# A nanobody against a Pseudoalteromonas PoNi protein

The starting design is a 125-residue nanobody (VHH) that rests all three binding loops, or CDRs, on helices and loops of a PoNi C-terminal domain-containing protein from Pseudoalteromonas. All structures and binding effects here are computed, not measured.

Target: MDGQIDAVGSPNINRYIYTLWWLALLQACDVAPAHIQEVLDVIGERGKDTLLDNVAIALGDNDRPISPTLYYPEIYQNLSLTFTVPNEQKPDLLNQFAQNWYSKLENLADWHDNHNCECEFEYTDYYIGYWCFELALTANVLKIHKESLEDSVYIPIDLIR

Starting design: DVQLVESGGGLVNPGGSLRLSCAASGRTVSYYHMGWFRQAPGKEREFVVAILANGRTPDAVSLEGRFTISRDNAKNTVYLQINSLRPEDTAVYYCASQRGAAALYLDDDEWYDYWGQGTLVTVSS

A model of the two together, with the target as the first chain:
Amino acid sequence: MDGQIDAVGSPNINRYIYTLWWLALLQACDVAPAHIQEVLDVIGERGKDTLLDNVAIALGDNDRPISPTLYYPEIYQNLSLTFTVPNEQKPDLLNQFAQNWYSKLENLADWHDNHNCECEFEYTDYYIGYWCFELALTANVLKIHKESLEDSVYIPIDLIR
Amino acid sequence: DVQLVESGGGLVNPGGSLRLSCAASGRTVSYYHMGWFRQAPGKEREFVVAILANGRTPDAVSLEGRFTISRDNAKNTVYLQINSLRPEDTAVYYCASQRGAAALYLDDDEWYDYWGQGTLVTVSS
Repeated sequence: MDGQIDAVGSPNINRYIYTLWWLALLQACDVAPAHIQEVLDVIGERGKDTLLDNVAIALGDNDRPISPTLYYPEIYQNLSLTFTVPNEQKPDLLNQFAQNWYSKLENLADWHDNHNCECEFEYTDYYIGYWCFELALTANVLKIHKESLEDSVYIPIDLIR
Repeated sequence: DVQLVESGGGLVNPGGSLRLSCAASGRTVSYYHMGWFRQAPGKEREFVVAILANGRTPDAVSLEGRFTISRDNAKNTVYLQINSLRPEDTAVYYCASQRGAAALYLDDDEWYDYWGQGTLVTVSS
């Protein structure tokens, strides 16, 4: 396993996910746009990642450049494309993203080896780790109605406006 | 407890100018996205102009450049300058504030949660 996929020019995958989840929860909790901007300033990475740049613009960082580079396209290509396709295509991309989300994260995070020792875990412990907060963020900032999304355990529908 | 109070409306002649004020309490206007809307008699409410928390004013809907938003952070007040007034500008004008961050939908009244009572602008015909 290569533990340094986050060399110069790309962040660690877990730090990348945490960044998106941080922004998702700030948005879902209606944190003031000025304070979200303070968080975006701490995150930095302006003009470095297509998905983060599009999300930041939607949250109010409107003079931010949009990078053509997506750090983790194998996981996030469909989520990122949601920002650029016509509105009628956006729900299908979100549904496709949700269907494959956990499997793709397991492959990158080397999840399977460590979790073979978790046979005593209750189902509810795994459930907490399965929600796609970045999907809810994308749906909200693009005004994609929750009624157009499939019923999936990975979609945190209560966070979508 | 958020309150937005508009003032400055009245009767004006065509070609004239008017400045509307929106005094806010219960929230700091520089922290939130703020907008002006209007509703003419018999018409649906329509977007006029917005200002982002960072002070920028994206061009979401053009009204021929006659409407300008600004704010005074020390007075916690947002302004709408209306120039070259026309009879079709007759409407009740509303100040509004977004509760959250929906910068792609500044022109969508569904994303504004706090509204003033409105101030009537009448342009004589």

Numbering runs sequentially along each chain, not by an antibody scheme, and residues are the binder's unless marked as the target's. CDR1 lies against target residues 32–35, and CDR2 meets target Gly60, Asn62 and Asp63. CDR3 spans target Ala58 and Leu142 and forms salt bridges with target Asp30, Lys143 and Arg161.

## CDR contacts near target Asn62, Lys143 and Pro33

Q: With Leu52Pro and Ala102Ile, does the starting design gain or lose affinity?

A: It loses a great deal of predicted affinity. Leu52 originally rests against target Asn62, and Ala102 grazes target Ala58; the variant cannot be placed reliably. Proline may distort CDR2, or isoleucine may crowd the interface.

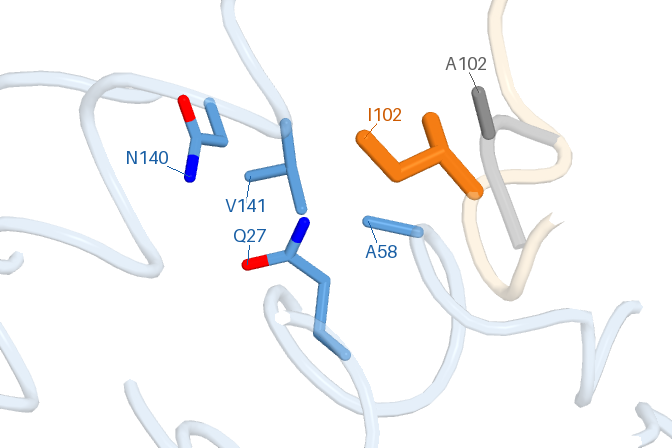
Ala102Ile, with the old side chain gray, the new one orange, and target Gln27, Ala58, Asn140 and Val141 blue. Only one of the repeated predictions is pictured each time, with dashes for its possible hydrogen bonds; the text goes by what most predictions agree on, which may be fewer bonds.

Q: Assume Tyr105Val and Asp108Gly are introduced. Is binding predicted to drop?

A: Yes, steeply. Tyr105 hydrogen-bonds to the backbone of target Leu142 and leans on target Lys143, which pairs with Asp108. Valine and glycine supply neither hydroxyl nor charge, which may explain why no convincing complex emerges.

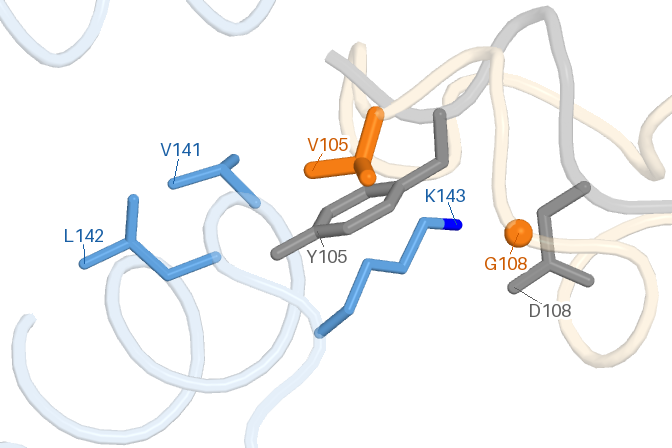
Tyr105Val and Asp108Gly beside target Val141, Leu142 and Lys143.

Q: So if I introduce Tyr105Glu alone, does binding go down?

A: Yes, predicted binding drops sharply. Glutamate's position is uncertain, but this isolated change suggests that tyrosine's ring and hydrogen bond offer something that a negative charge near target Lys143 cannot replace.

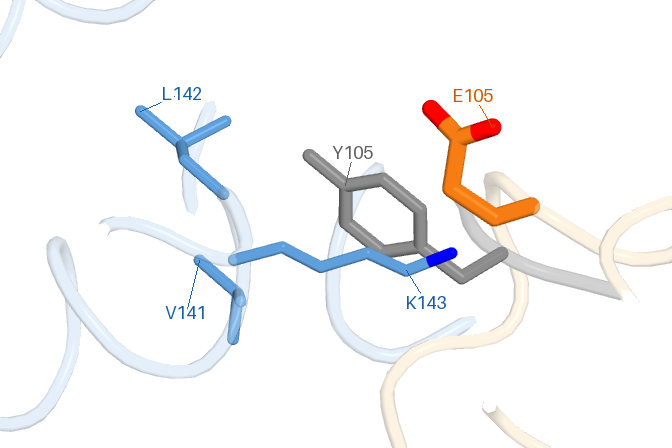
Tyr105Glu beside target Val141, Leu142 and Lys143.

Q: Is His33Phe with Asp108Arg neutral for binding?

A: No, it is predicted to be very detrimental, with no dependable placement. His33 originally touches target Pro33. Phenylalanine may fit poorly there, or arginine may repel target Lys143, the former partner of Asp108.

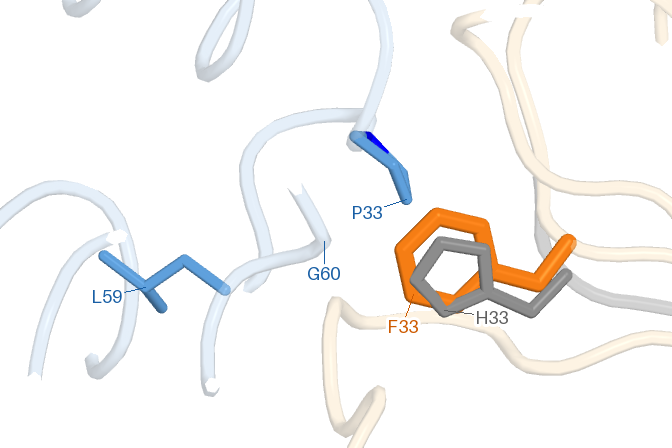
His33Phe near target Pro33, Leu59 and Gly60.

Q: Say we engineer in Tyr31Gly and Arg99Tyr. Gain, loss, or no real change?

A: A large predicted loss. The changes remove a ring lying on target Ala34 and His35 and the charge pairing with target Asp30. Either could matter, and the new contacts are unresolved.

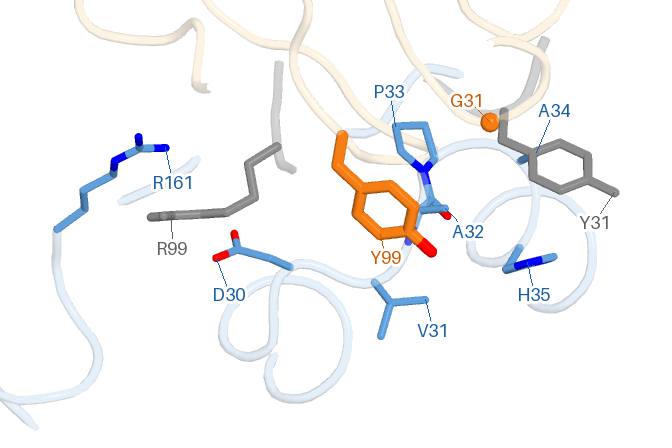
Arg99Tyr and Tyr31Gly laid onto the earlier pose, near target Asp30, Ala34, His35 and Arg161.

Q: Does the variant with Ser30Pro and Tyr105Leu gain or lose affinity?

A: It is predicted to lose heavily, and its placement is unclear. Ser30 only brushes target Ala34, though proline could bend CDR1. Leucine cannot reproduce tyrosine's hydrogen bond to target Leu142.

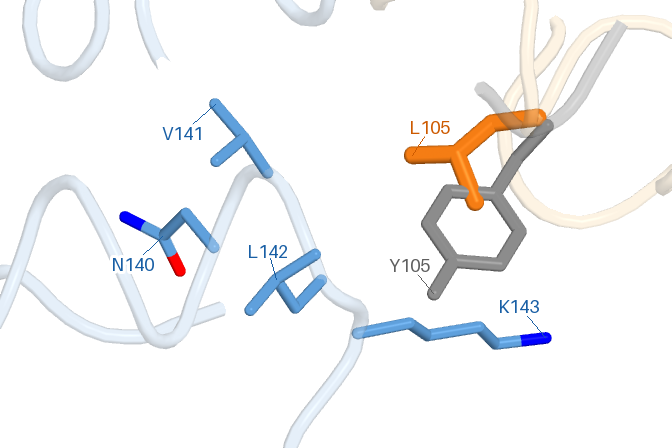
Tyr105Leu laid onto the earlier pose, beside target residues 140–143.

## Around target Asp63 and Ala58

Q: Assume Arg56Asp and Ala101Gly are introduced. Is binding predicted to drop?

A: Yes, greatly, leaving no trustworthy geometry. Arg56 forms a salt bridge with target Asp63, which aspartate might repel. Glycine also removes the methyl group of Ala101, which sits against target Pro33 and Leu59.

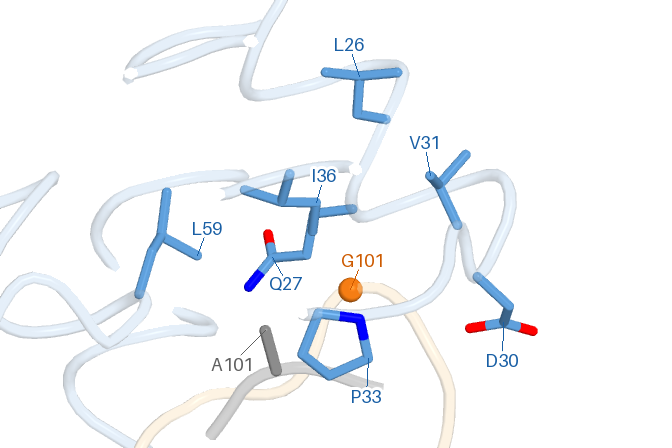
Ala101Gly among target Val31, Pro33, Ile36 and Leu59.

Q: If I introduce Arg56Asn and Ala102Val, does binding go down?

A: No, predicted binding goes up, and this variant replaces the start as the best design so far. Asn56 trades the salt bridge for hydrogen bonds to target Asn62 and Asp63. Val102 reaches target Val141, whereas alanine only skims target Ala58, although Ala101 loses touch with target Leu59. The polar pairing, the hydrophobic contact or both may help.

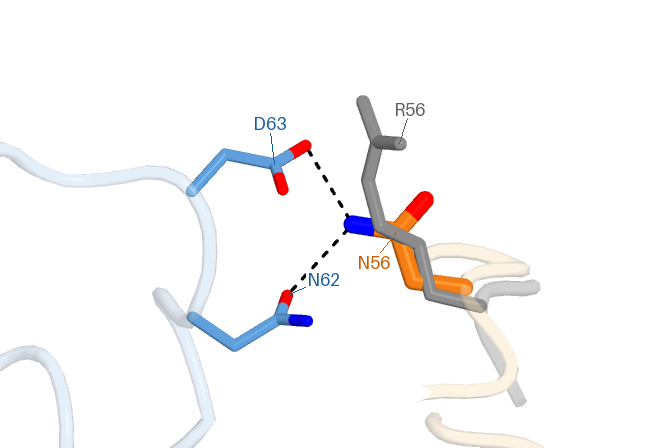
Arg56Asn beside target Asn62 and Asp63.

Q: On that design, is Ala103Ile with Trp111Tyr neutral?

A: No, it is computed to be strongly detrimental. Beforehand, Ala103 bonds backbone to backbone with target Ala58, and Trp111 lies against target Lys143 and Arg161. The variant has no reliable contacts to explain the loss.

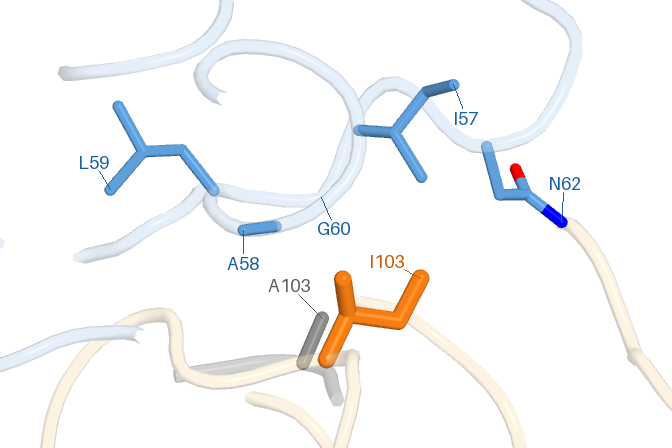
Ala103Ile near target residues 57–60 and Asn62.

## The surfaces facing target Ala34, Asn62 and Lys143

Q: Say we introduce Tyr31Leu and Tyr32Leu. Gain, loss, or no real change?

A: A large modelled loss, with no settled arrangement. The two tyrosines cover target residues 32–35, and branched leucine may be a poor substitute for at least one of them.

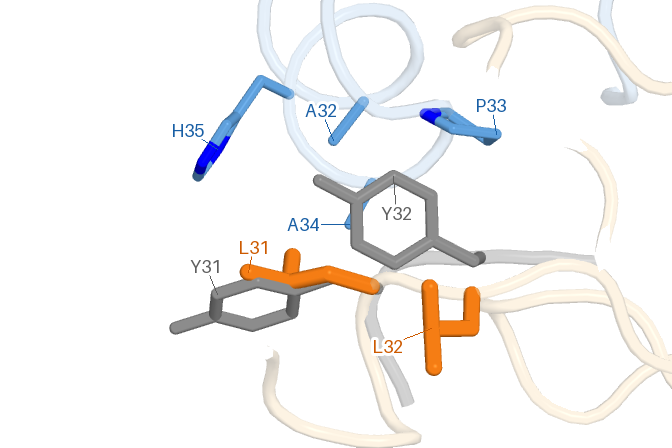
Tyr31Leu and Tyr32Leu laid onto the earlier pose, beside target residues 32–35.

Q: Does combining Leu52Tyr with Ala103Ile gain or lose affinity?

A: Predicted affinity falls far below the best design so far. The original residues meet target Asn62 and Ala58, respectively. Tyrosine might be too bulky, but without a credible complex the cause stays open.

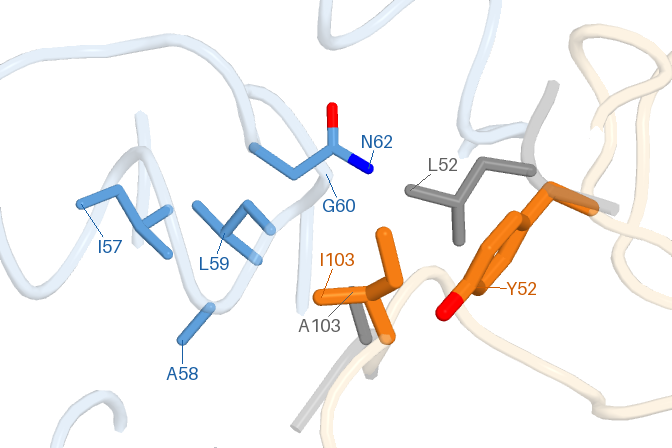
Ala103Ile and Leu52Tyr near target residues 57–60 and Asn62.

Q: Assume Ala53Asn and Tyr105Val are introduced. Is binding predicted to drop?

A: Yes, severely, and the new contacts are uncertain. Asparagine may crowd target Pro33, where Ala53 sits, while valine again gives up tyrosine's hydrogen bond to target Leu142.

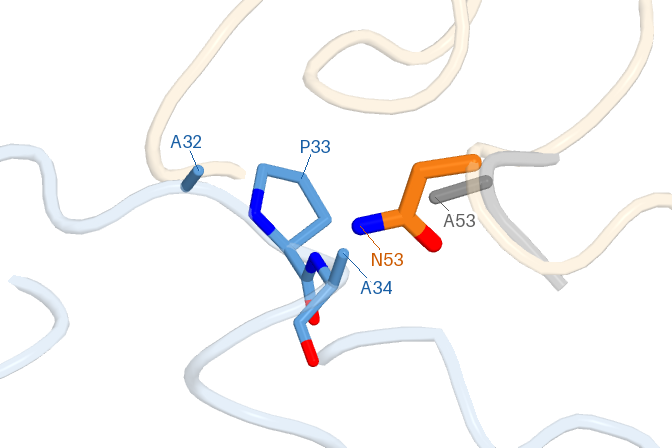
Ala53Asn laid onto the earlier pose, near target Ala32, Pro33 and Ala34.

Q: If I introduce Gly100Tyr and Trp111Met, does binding go down?

A: Yes, predicted binding plunges, with no clear docking. Gly100 lightly touches target Asp30 and Pro33, perhaps leaving no room for a ring. Methionine also removes the aromatic surface against target Lys143 and Arg161.

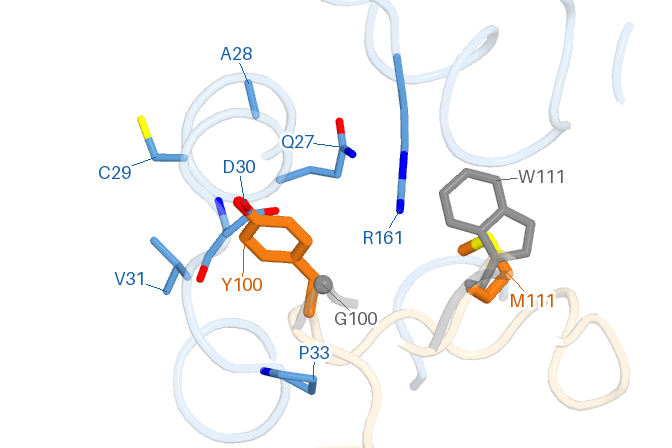
Gly100Tyr and Trp111Met laid onto the earlier pose, near target Asp30, Pro33 and Arg161.

Q: Is Tyr105Trp with Asp108Ser neutral?

A: No, it is predicted to be highly detrimental, and the binder's position is doubtful. Tryptophan lacks tyrosine's hydroxyl and may be too large beside target Leu142; serine forfeits the salt bridge to target Lys143.

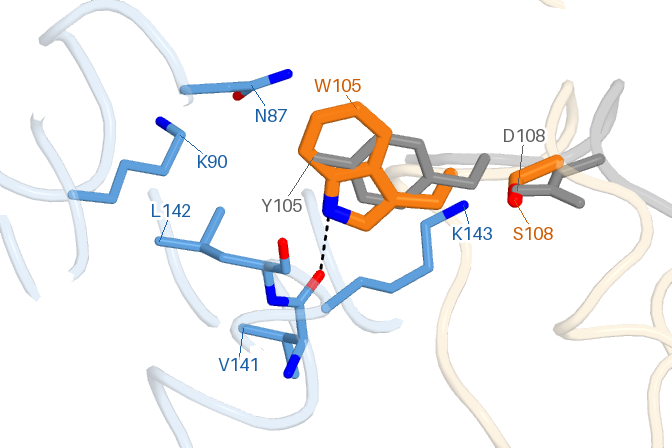
Tyr105Trp and Asp108Ser near target Asn87, Lys90 and residues 141–143.

Q: Say we engineer in Tyr31Asp and Trp111Tyr. Gain, loss, or no real change?

A: A predicted gain, and both changes are carried forward. Asp31 keeps the backbone hydrogen bond and packing with target Ala34 but leaves target His35, so a ring seems dispensable here. Tyr111 stays against target Lys143 and adds hydrogen bonds to the backbones of target Asn140 and Lys143. These may outweigh losing its contact with target Arg161 and the Asp113 salt bridge to that residue, though neither change is tested alone.

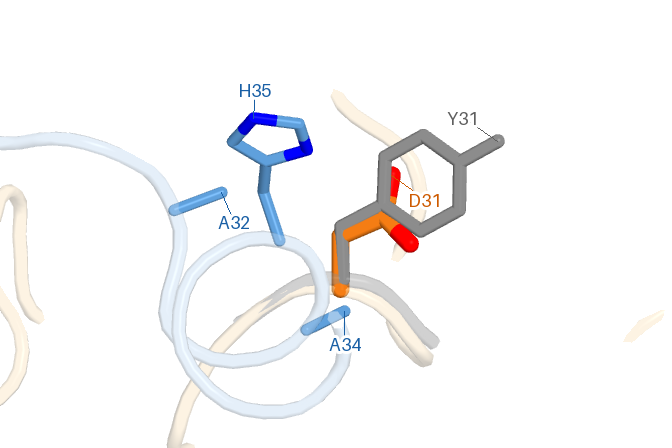
Tyr31Asp beside target Ala32, Ala34 and His35.

## The middle of CDR3

Q: Does Ala103Ile alone gain or lose affinity relative to the best design so far?

A: It gains predicted affinity and is kept. Ile103 retains the backbone hydrogen bond to target Ala58 and now packs against it too. Ala101 regains target Leu59, and Leu104 shifts from target Ala58 to target Leu142 and Lys143. Meanwhile, Tyr32 leaves target Pro33 and Tyr105 loses its bond to target Leu142.

Closer CDR3 packing plausibly explains the gain. Yet the same change appears in two much poorer variants, one differing from this design only at position 31. Its value seems to depend on context in a way the contacts do not explain.

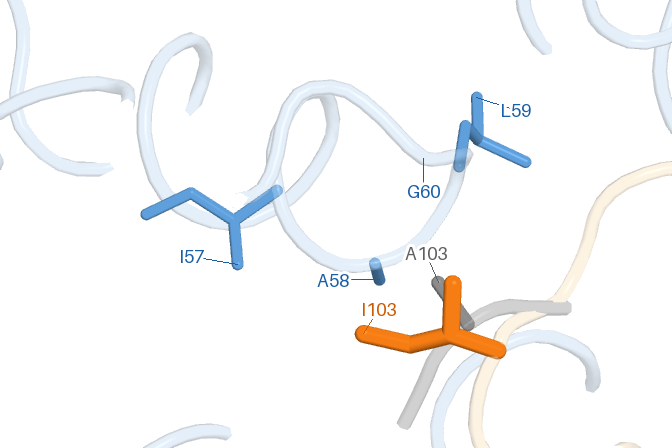
Ala103Ile beside target Ile57, Ala58, Leu59 and Gly60.

Q: Assume Tyr32Ser and Leu104Ile are introduced. Is binding predicted to drop?

A: Yes, by a wide margin, with no secure fit. Serine may be too short to reach target Ala32, and isoleucine, branching nearer the backbone, may disturb packing on target Leu142 and Lys143.

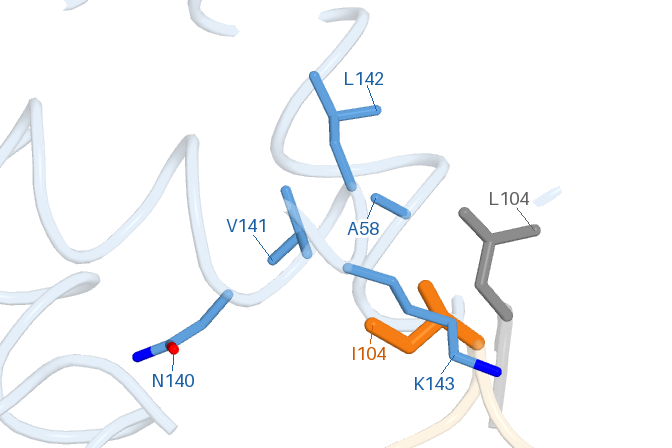
Leu104Ile laid onto the earlier pose, near target Ala58 and residues 140–143.

Q: If I introduce Ala101Pro and Ile103Phe, does binding go down?

A: Yes, predicted binding drops sharply, and the geometry is unresolved. Proline may strain the loop where Ala101 meets target Pro33 and Leu59, or phenylalanine may overfill the space at target Ala58.

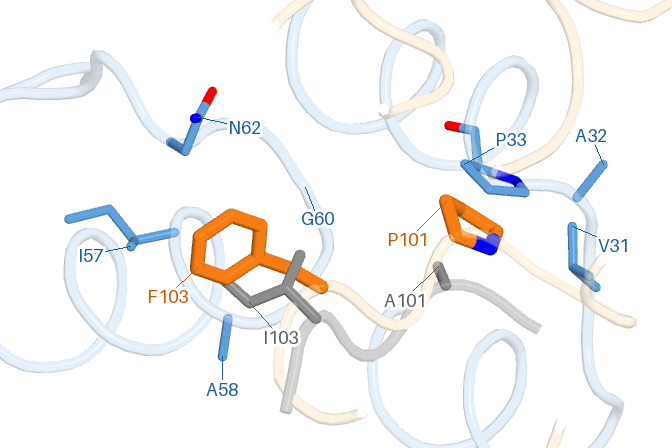
Ala101Pro and Ile103Phe laid onto the earlier pose, near target Pro33, Ala58 and Gly60.

## The whole interface

The best design overall carries Tyr31Asp, Arg56Asn, Ala102Val, Ala103Ile and Trp111Tyr. Its predicted binding is far better than the start's, and its interface is confidently modelled.

Final design: DVQLVESGGGLVNPGGSLRLSCAASGRTVSDYHMGWFRQAPGKEREFVVAILANGNTPDAVSLEGRFTISRDNAKNTVYLQINSLRPEDTAVYYCASQRGAVILYLDDDEYYDYWGQGTLVTVSS

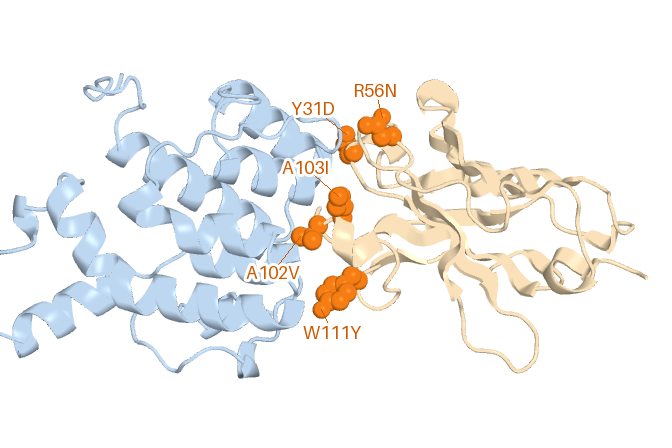
The final complex, with the target pale blue, the binder pale orange and changed side chains as orange spheres.

The predictions favor a hydrophobic CDR3 centre: small Ala101 on target Pro33 and Leu59, Val102 on target Val141, Ile103 on target Ala58, and Leu104 on target Leu142 and Lys143. Tyr105 ends up hydrogen-bonded to the backbone of target Asn140, and Tyr111 rests on target Arg161. Arg99 and Asp108 complement the charges of target Asp30 and Lys143.

In CDR2, they favor neutral hydrogen-bonding side chains, Asn54 and Asn56, facing the target loop around Asn62, with Leu52 alongside. In CDR1, Asp31 holds target Ala34 through its backbone, while the rings of Tyr32 and His33 cover target Ala32 and Pro33.

They disfavor replacing Tyr105, since every variant that does so fares much worse. Loop prolines, charge reversals at salt bridges and bulky rings at positions 52, 100 or 103 also look best avoided, though that evidence comes only from paired changes.